Engineer: The target is a LuxR family transcriptional regulator from Betaproteobacteria, with this sequence: MSASRLVLASSRPDRTEAMRAFEAGCVGYCHAFADRETLQQVQEVVAAGNVWVGRELMQQLLAAASHAAARRPAADAGWSAGLTEREREVSELAANGVSNRDIALRCRITERTVKAHLAAVFHKLNVTDRLQLALRVHGIS

The starting minibinder is: MPEKITIRSYRQNEDNPEEVVLEEVVVARRGNTKIAIIGTVPPEEREEEEERMERAAELFLEVFAEQ

Structure prediction before any mutation:
């Protein structure tokens, strides 16, 4: 018996609400007023069994990471230690919300290869999903 | 079951119990995916937020129902 997948859309998204939504089992969190293109990406990601983090929330996380990085500049390169160049490239694109299909197109590899790279990255960084990867890449967790 | 259900409720503001805020939840379903849309605003902004939430719910239904 398959479980329903829940996407939460908020008119006032914030980091705490997003964390609570994912803790409760949501597989997506985005702005209620996202445009059609964004919603199509959310649908594709969730239908594939992945987790979606909206670009606006990601930008808020990036702004916070940039402020923290200004205070600790030596820590920025540490997240990619132990990754191959291709693994790092795939990780950066995934952390910015690029779909596996679009990553495959940009990197001129297959989606299967993208998934293999991400699986290796998840193991090496001790993370479980793309949200945790995005937080690690952008220096937030 | 309907493809779209809109539930509107009013609750007390946790920071100021004398205030009432609108909480609107729109649930859309396609296959195994549910989408909940949440909006909370002070009562004086209610009409505008309800209109924006309804337009948002319609867009969610178009995208998820067509796919």
């Amino acid at each position: 018996m398959s479980a329903s997948r829940l996407v939460l859309a908020s008119s006032r998204p914030d980091r705490t609400e997003a964390m609570r939504a994912f803790e409760a089992g949501c597989v997506g969190y985005c702005h209620a007023f996202a445009d059609r293109e964004t919603l199509q990406q959310v649908q594709e990601v969730v239908a594939a069994g992945n987790v979606w983090v909206g670009r606006e929330l990601m930008q808020q996380l990036l702004a916070a990471a940039s402020h923290a990085a200004a205070r600790r500049p030596a820590a920025d390169a540490g997240w990619s230690a132990g990754l191959t160049e291709r693994e790092r490239e795939v990780s950066e694109l995934a952390a910015n919300g690029v779909s596996n299909r679009d990553i495959a197109l940009r990197c001129r590899i297959t989606e299967r290869t993208v998934k293999a790279h991400l699986a290796a990255v998840f193991h090496k960084l001790n993370v479980t999903d793309r949200l945790q990867l995005a937080l690690r890449v952008h220096g937030i967790s | 079951m309907p493809e779209k259900i809109t539930i509107r409720s009013y609750r007390q503001n946790e920071d100021n119990p004398e205030e009432v805020v609108l909480e609107e939840v729109v649930v859309a379903r396609r296959g195994n995916t549910k989408i909940a849309i949440i909006g909370t605003v002070p009562p004086e902004e209610r009409e505008e937020e309800e209109e924006r939430m309804e337009r948002a719910a319609e867009l969610f239904l178009e995208v998820f129902a067509e796919q």

Analyst: All structures and binding effects discussed here are predicted by computation, not measured in experiments.

Engineer: The first step changes the binder's E to A at position 49, F to L at 60 and E to N at 62. What happens?

Analyst: In the binder's helix, E49 hydrogen-bonds to target S11, F60 rests against target A9 and L39, and E62 forms a salt bridge with target R36. The combination is predicted to be damaging. No reliable bound arrangement emerges, perhaps because polar and hydrophobic contacts are weakened together. The starting design remains the parent sequence.

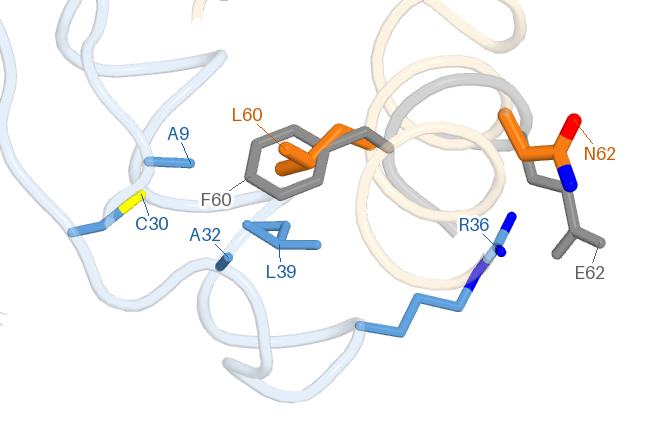
Binder substitutions F to L at 60 and E to N at 62 appear near target A9, R36 and L39, with old side chains gray, new ones orange and target residues blue. Here and below, any dashes link polar atoms that lie close in one sampled model; the text follows the consensus of the predictions, so the two can differ.

Engineer: What about E to N at position 45 with F to Y at 64?

Analyst: Binder loop residue E45 grazes target R12, while helix residue F64 lies against target Q43. This pair is predicted to be damaging, and the binder's placement becomes uncertain. Tyrosine's added hydroxyl may fit poorly, but this step cannot separate the substitutions.

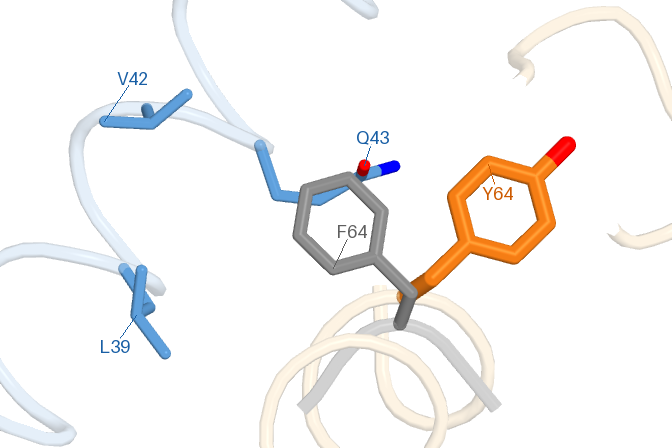
The F to Y substitution at binder position 64 is shown with target L39, V42 and Q43.

Engineer: And A to L at position 36, again with F to Y at 64?

Analyst: A36, in the binder's third strand, makes backbone hydrogen bonds with target V7 and A9, and F64 meets target Q43. The predicted effect is damaging, with no dependable complex to inspect. Suspicion falls on Y64, which this step shares with the previous one.

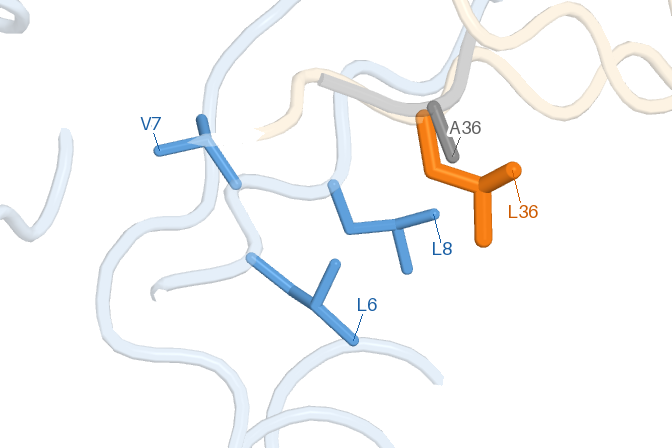
Target L6, V7 and L8 accompany the A to L substitution at binder position 36.

Engineer: How about E to S at position 45 and E to Q at 66?

Analyst: Both sit in binder loops, with E45 brushing target R12 and E66 brushing target R36. The pair is predicted to be tolerated, without a gain, so it is not kept. S45 has no lasting contact and Q66 just reaches target Q40, suggesting that neither original charge matters much here.

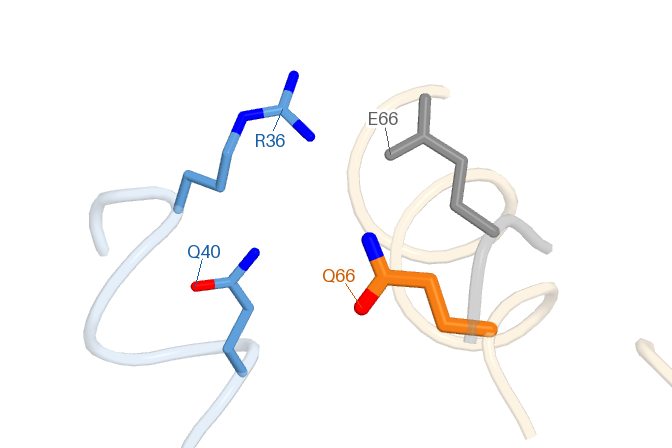
Binder position 66 changes from E to Q near target R36 and Q40.

Engineer: What comes of K to F at position 34 and V to F at 63?

Analyst: Binder K34 pairs through its backbone with target R5 and V7, and V63 in the helix nestles against target L39 and Q40. Together the substitutions are predicted to be damaging. The binder has no convincing placement; either aromatic ring might be too bulky for its site.

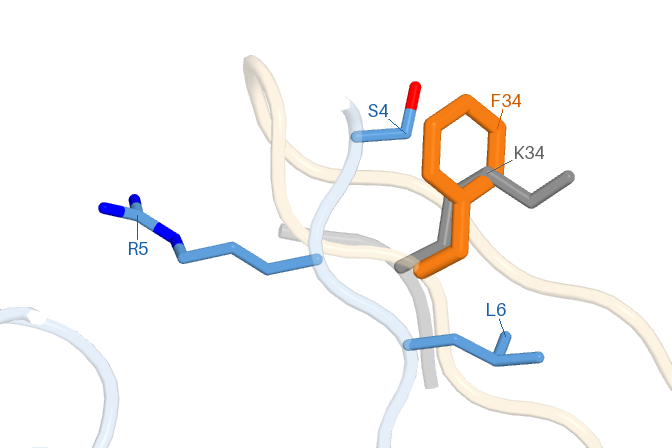
The K to F substitution at binder position 34 is drawn with target S4, R5 and L6.

Engineer: Take N to E at position 32 with R to I at 52.

Analyst: The backbone of binder N32 bonds to target R5, while R52 in the helix leans on target F33. This step is predicted to be damaging and yields no trustworthy complex. Isoleucine may suit the helix less well than arginine, though the new charge at 32 could also be responsible.

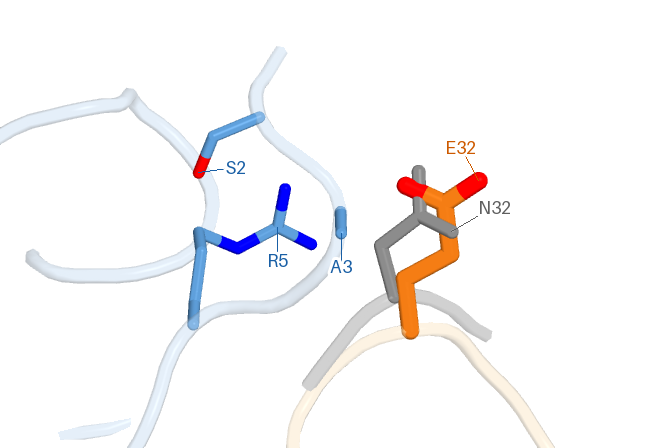
Target S2, A3 and R5 are shown around the N to E substitution at binder position 32.

Engineer: What does A to L at position 36 do alone?

Analyst: Binder A36 pairs with the backbone of target V7 and A9. Leucine is predicted to be tolerated, though it is not carried forward. It preserves that pairing and reaches target L8, while binder I38 gains a backbone hydrogen bond to target S11. This points toward Y64 as the problem when the two were combined.

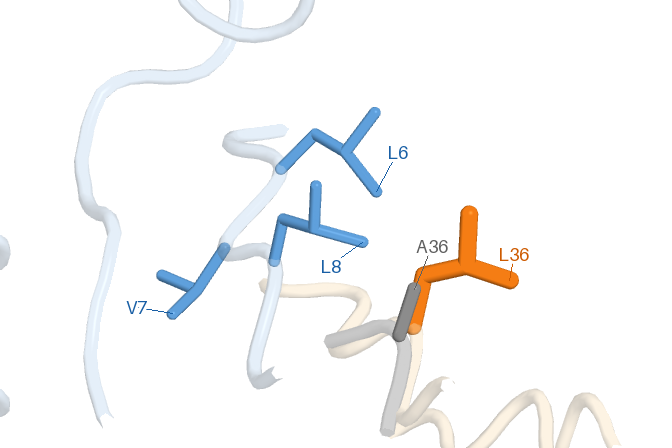
The A to L substitution at position 36 appears beside target L6, V7 and L8, with the old binder overlaid on the new pose.

Engineer: And K to M at position 34 with Q to L at 67?

Analyst: Binder K34 has backbone bonds to target R5 and V7, and the terminal Q67 rests on target Q43. These substitutions are predicted to be tolerated, leaving the parent sequence unchanged. M34 keeps the pairing and meets target S4, but L67 only skims Q43 and binder I35 loses contact with target V7. The gains and losses may cancel.

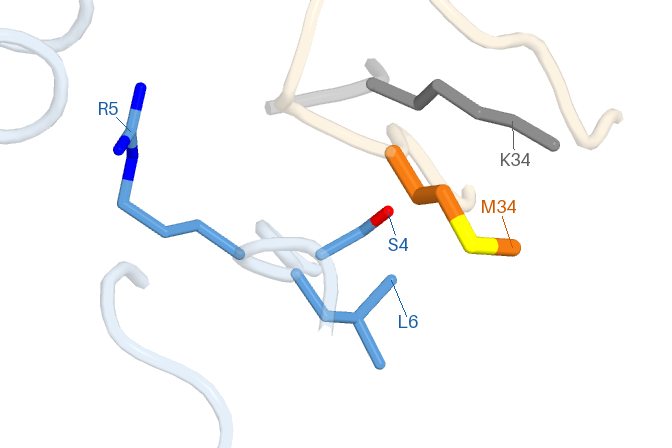
Binder position 34 changes from K to M alongside target S4, R5 and L6.

Engineer: Consider A to I at position 36, R to Y at 52 and F to L at 64.

Analyst: Binder A36 pairs with target V7 and A9, R52 contacts target F33, and F64 contacts target Q43. The set is predicted to be damaging. With no reliable bound structure, the cause is unclear, although losing the ring at 64 is one candidate.

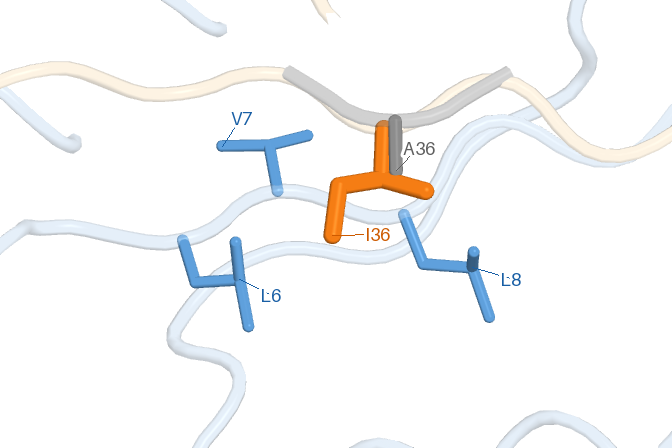
The A to I substitution at binder position 36 is shown with target L6, V7 and L8.

Engineer: What about I to K at position 38?

Analyst: I38, in the binder's third strand, lies against target L8 and makes backbone bonds with target A9 and S11. Lysine is predicted to be advantageous, and it enters the parent sequence. K38 retains the backbone bonds and trades the L8 contact for a salt bridge with target E17. Elsewhere, binder E66 gains a salt bridge to target R36, and binder I35 loses contact with target V7. The likely benefit is a long, positive side chain reaching a nearby negative charge.

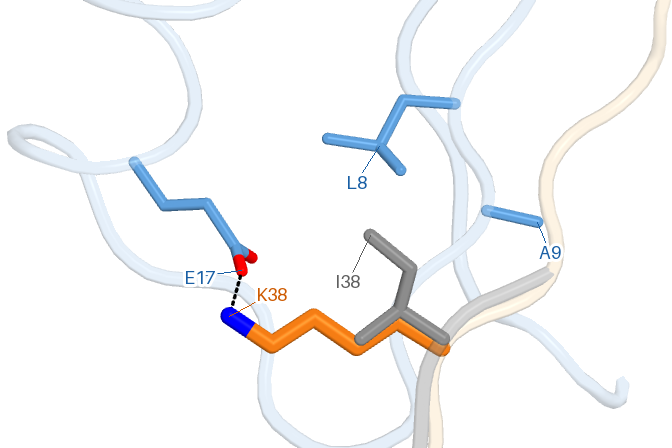
Target L8, A9 and E17 surround the I to K substitution at binder position 38.

Engineer: How does that parent sequence respond to A to Y at position 36 and F to T at 64?

Analyst: Binder A36 bonds to the backbone of target V7 and A9, while F64 sits against target Q43. The change is predicted to be damaging, leaving the binding arrangement unresolved. Tyrosine may crowd the paired strands, or threonine may be too small to replace phenylalanine.

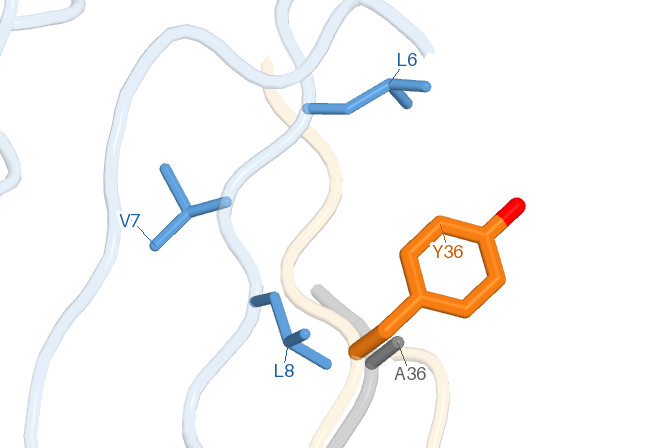
Binder position 36 changes from A to Y near target L6, V7 and L8.

Engineer: And K to G at position 38 with L to R at 59?

Analyst: Binder K38 pairs with target A9 and S11 and bridges to E17; L59 in the helix contacts target R36 and L39. This is predicted to be severely damaging, and no credible complex results. Glycine removes the charge and may loosen the strand, while arginine could repel target R36.

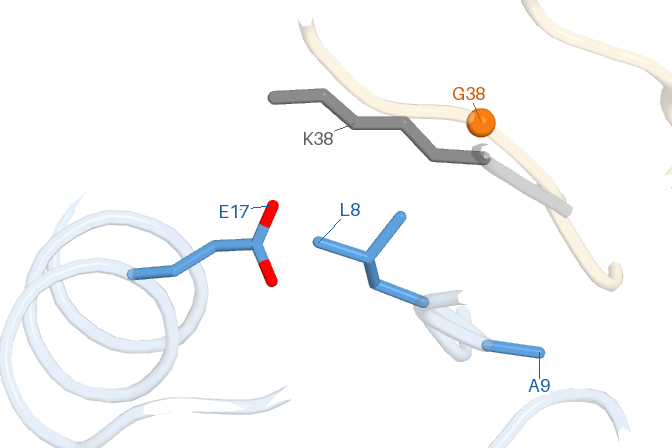
The K to G substitution at binder position 38 appears with target L8, A9 and E17.

Engineer: What follows from E to M at position 49 and M to L at 53?

Analyst: In this parent sequence, binder E49 only grazes target S11 and F33, while M53 rests on F33. The pair is predicted to be advantageous, and both are kept. M49 and L53 each press against F33, and binder N32 gains a hydrogen bond to target S2. A more hydrophobic helix face probably suits that aromatic ring, though neither substitution can be credited alone.

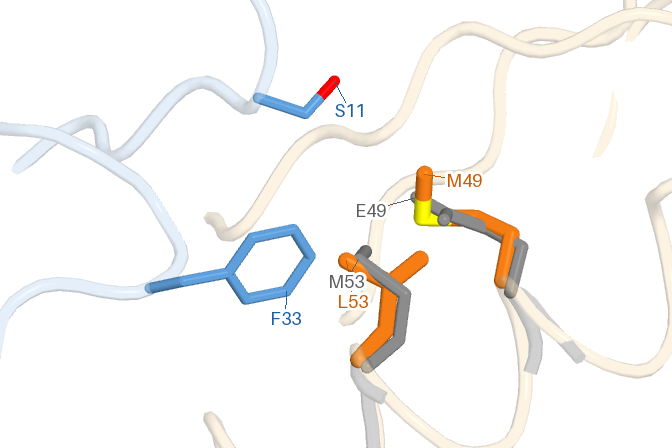
Binder substitutions E to M at 49 and M to L at 53 are drawn with target S11 and F33.

Engineer: What about A to I at position 36 by itself?

Analyst: Binder A36 contributes backbone bonds to target V7 and A9. Isoleucine is predicted to be tolerated, so the parent sequence stays as it is. I36 holds those bonds and adds contact with target L6 and L8, while the bond from binder N32 to target S2 disappears. Extra packing apparently brings no net gain here.

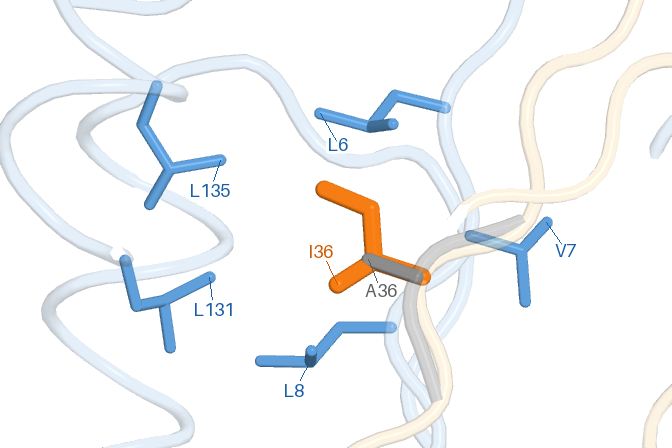
The A to I substitution at position 36 is shown near target L6, V7, L8, L131 and L135, with the old binder overlaid on the new pose.

Engineer: And V to T at position 27 together with A to I at 36?

Analyst: V27, in the binder's second strand, has no persistent target contact, and A36 pairs with target V7 and A9. This combination is predicted to be advantageous and becomes the parent sequence. I36 again meets target L6 and L8, while T27 stays off the interface. Binder E19 gains a salt bridge to target R12, and binder K34 reaches L6; binder T33 loses its hydrogen bond to target R5, and binder I37 its contact with target A32. Comparison with the previous step suggests T27 helps indirectly, perhaps only alongside I36.

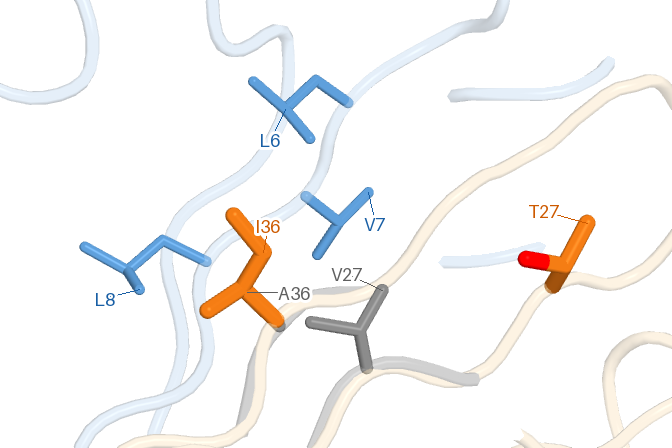
Binder substitutions A to I at 36 and V to T at 27 appear with target L6, V7 and L8.

Engineer: How about K to F at position 34 and K to H at 38?

Analyst: Both binder lysines pair with the target's backbone; K34 also touches target L6, and K38 bridges to target E17. The predicted effect is severely damaging. Backbone pairing survives, with F34 against target S4 and H38 against target L8, but the salt bridge is gone. Binder I35 and I37 also lose contact with target V7 and A9, respectively. Histidine, shorter and mostly neutral, is probably a poor partner for E17, though F34 may contribute.

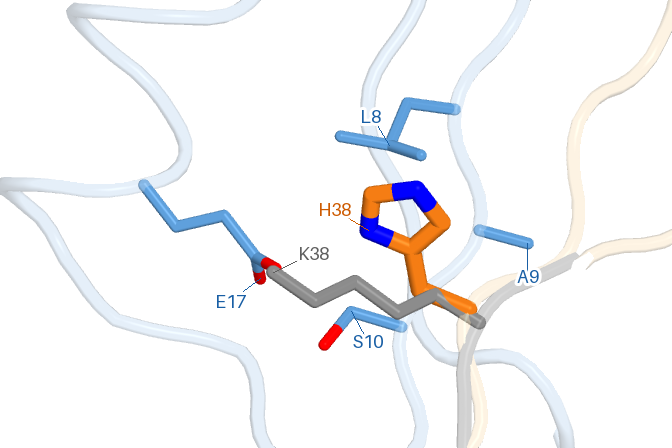
Binder position 38 changes from K to H beside target L8, A9, S10 and E17.

Engineer: Take L to I at position 22, E to F at 24 and P to K at 43.

Analyst: L22 and E24 lie in the binder's second strand and P43 in a loop, none in regular contact with the target. The set is predicted to be advantageous, and all three are kept. The new residues also stay off the interface, and binder I37 loses contact with target A9, so the contacts do not explain the gain.

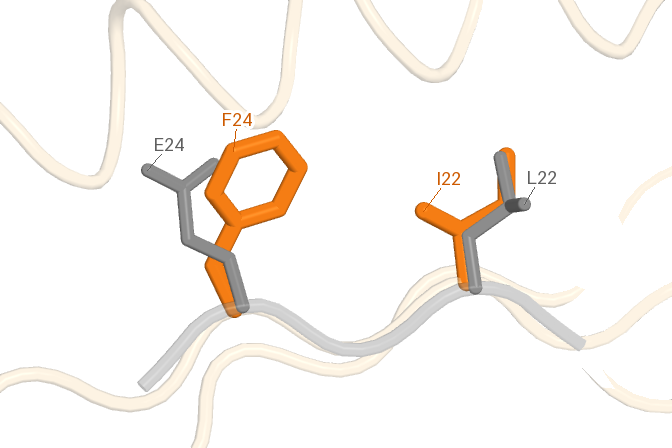
Binder substitutions L to I at 22 and E to F at 24 are shown, with no target residue near enough to draw.

Engineer: What happens with E to D at position 19 and F to L at 64?

Analyst: Binder E19, in the second strand, bridges to target R12, and F64 now covers target V42 and Q43. These substitutions are predicted to be damaging. D19 scarcely reaches R12 and L64 retains only Q43, although binder E66 gains a salt bridge to target R36 and a hydrogen bond to target Q40. Either replacement may simply be too short.

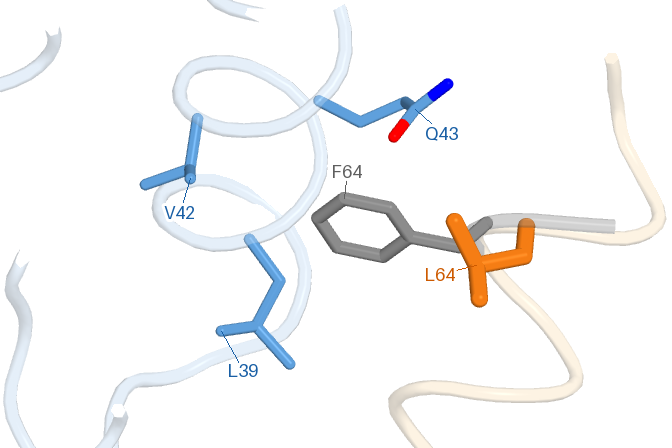
Target L39, V42 and Q43 are drawn around the F to L substitution at binder position 64.

Engineer: And V to I at position 21?

Analyst: V21, in the binder's second strand, makes no sustained target contact. Isoleucine is predicted to be tolerated and is not adopted. It too stays clear of the target, which probably explains the neutral result, even though binder E66 gains a salt bridge to target R36.

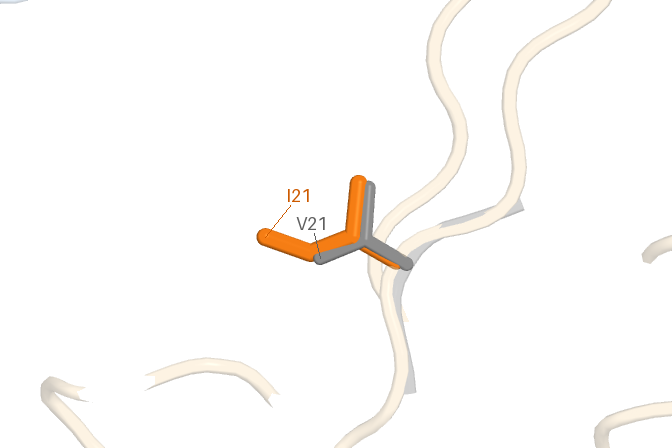
Binder position 21 changes from V to I, with no target residue close enough to show.

Engineer: Which design comes out best overall?

Analyst: The current parent sequence, carrying I22, F24, T27, I36, K38, K43, M49 and L53, is predicted to be far better than the start, with a confidently modelled interface: MPEKITIRSYRQNEDNPEEVVIEFVVTARRGNTKIIIKGTVPKEEREEMEERLERAAELFLEVFAEQ

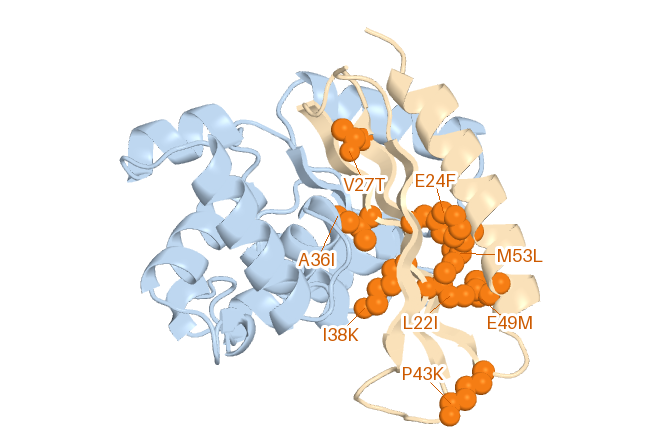
The whole final complex shows the target in pale blue and the binder in pale orange, with side chains that differ from the start as orange spheres.

Engineer: What does this target want from a binder?

Analyst: The predictions favor a strand whose backbone, at binder positions 32, 34, 36 and 38, pairs with target R5, V7, A9 and S11. Lysine at 38 complements target E17, and glutamate at 19 reaches target R12. Position 36 accepts alanine, leucine or isoleucine, with isoleucine covering target L6 and L8.

They also favor a largely hydrophobic helix face. Binder M49, R52, L53 and A56 gather around target F33; binder L59, F60 and V63 cover target L39; and binder F64 meets target V42 and Q43. Binder E62 supplies a negative partner for target R36.

The predictions argue against replacing K38 or F64, placing aromatic rings at 34 or 36, or putting a positive charge at 59, although each warning comes from combined substitutions. Positions away from the interface also deserve attention, since they can improve predicted binding without touching the target.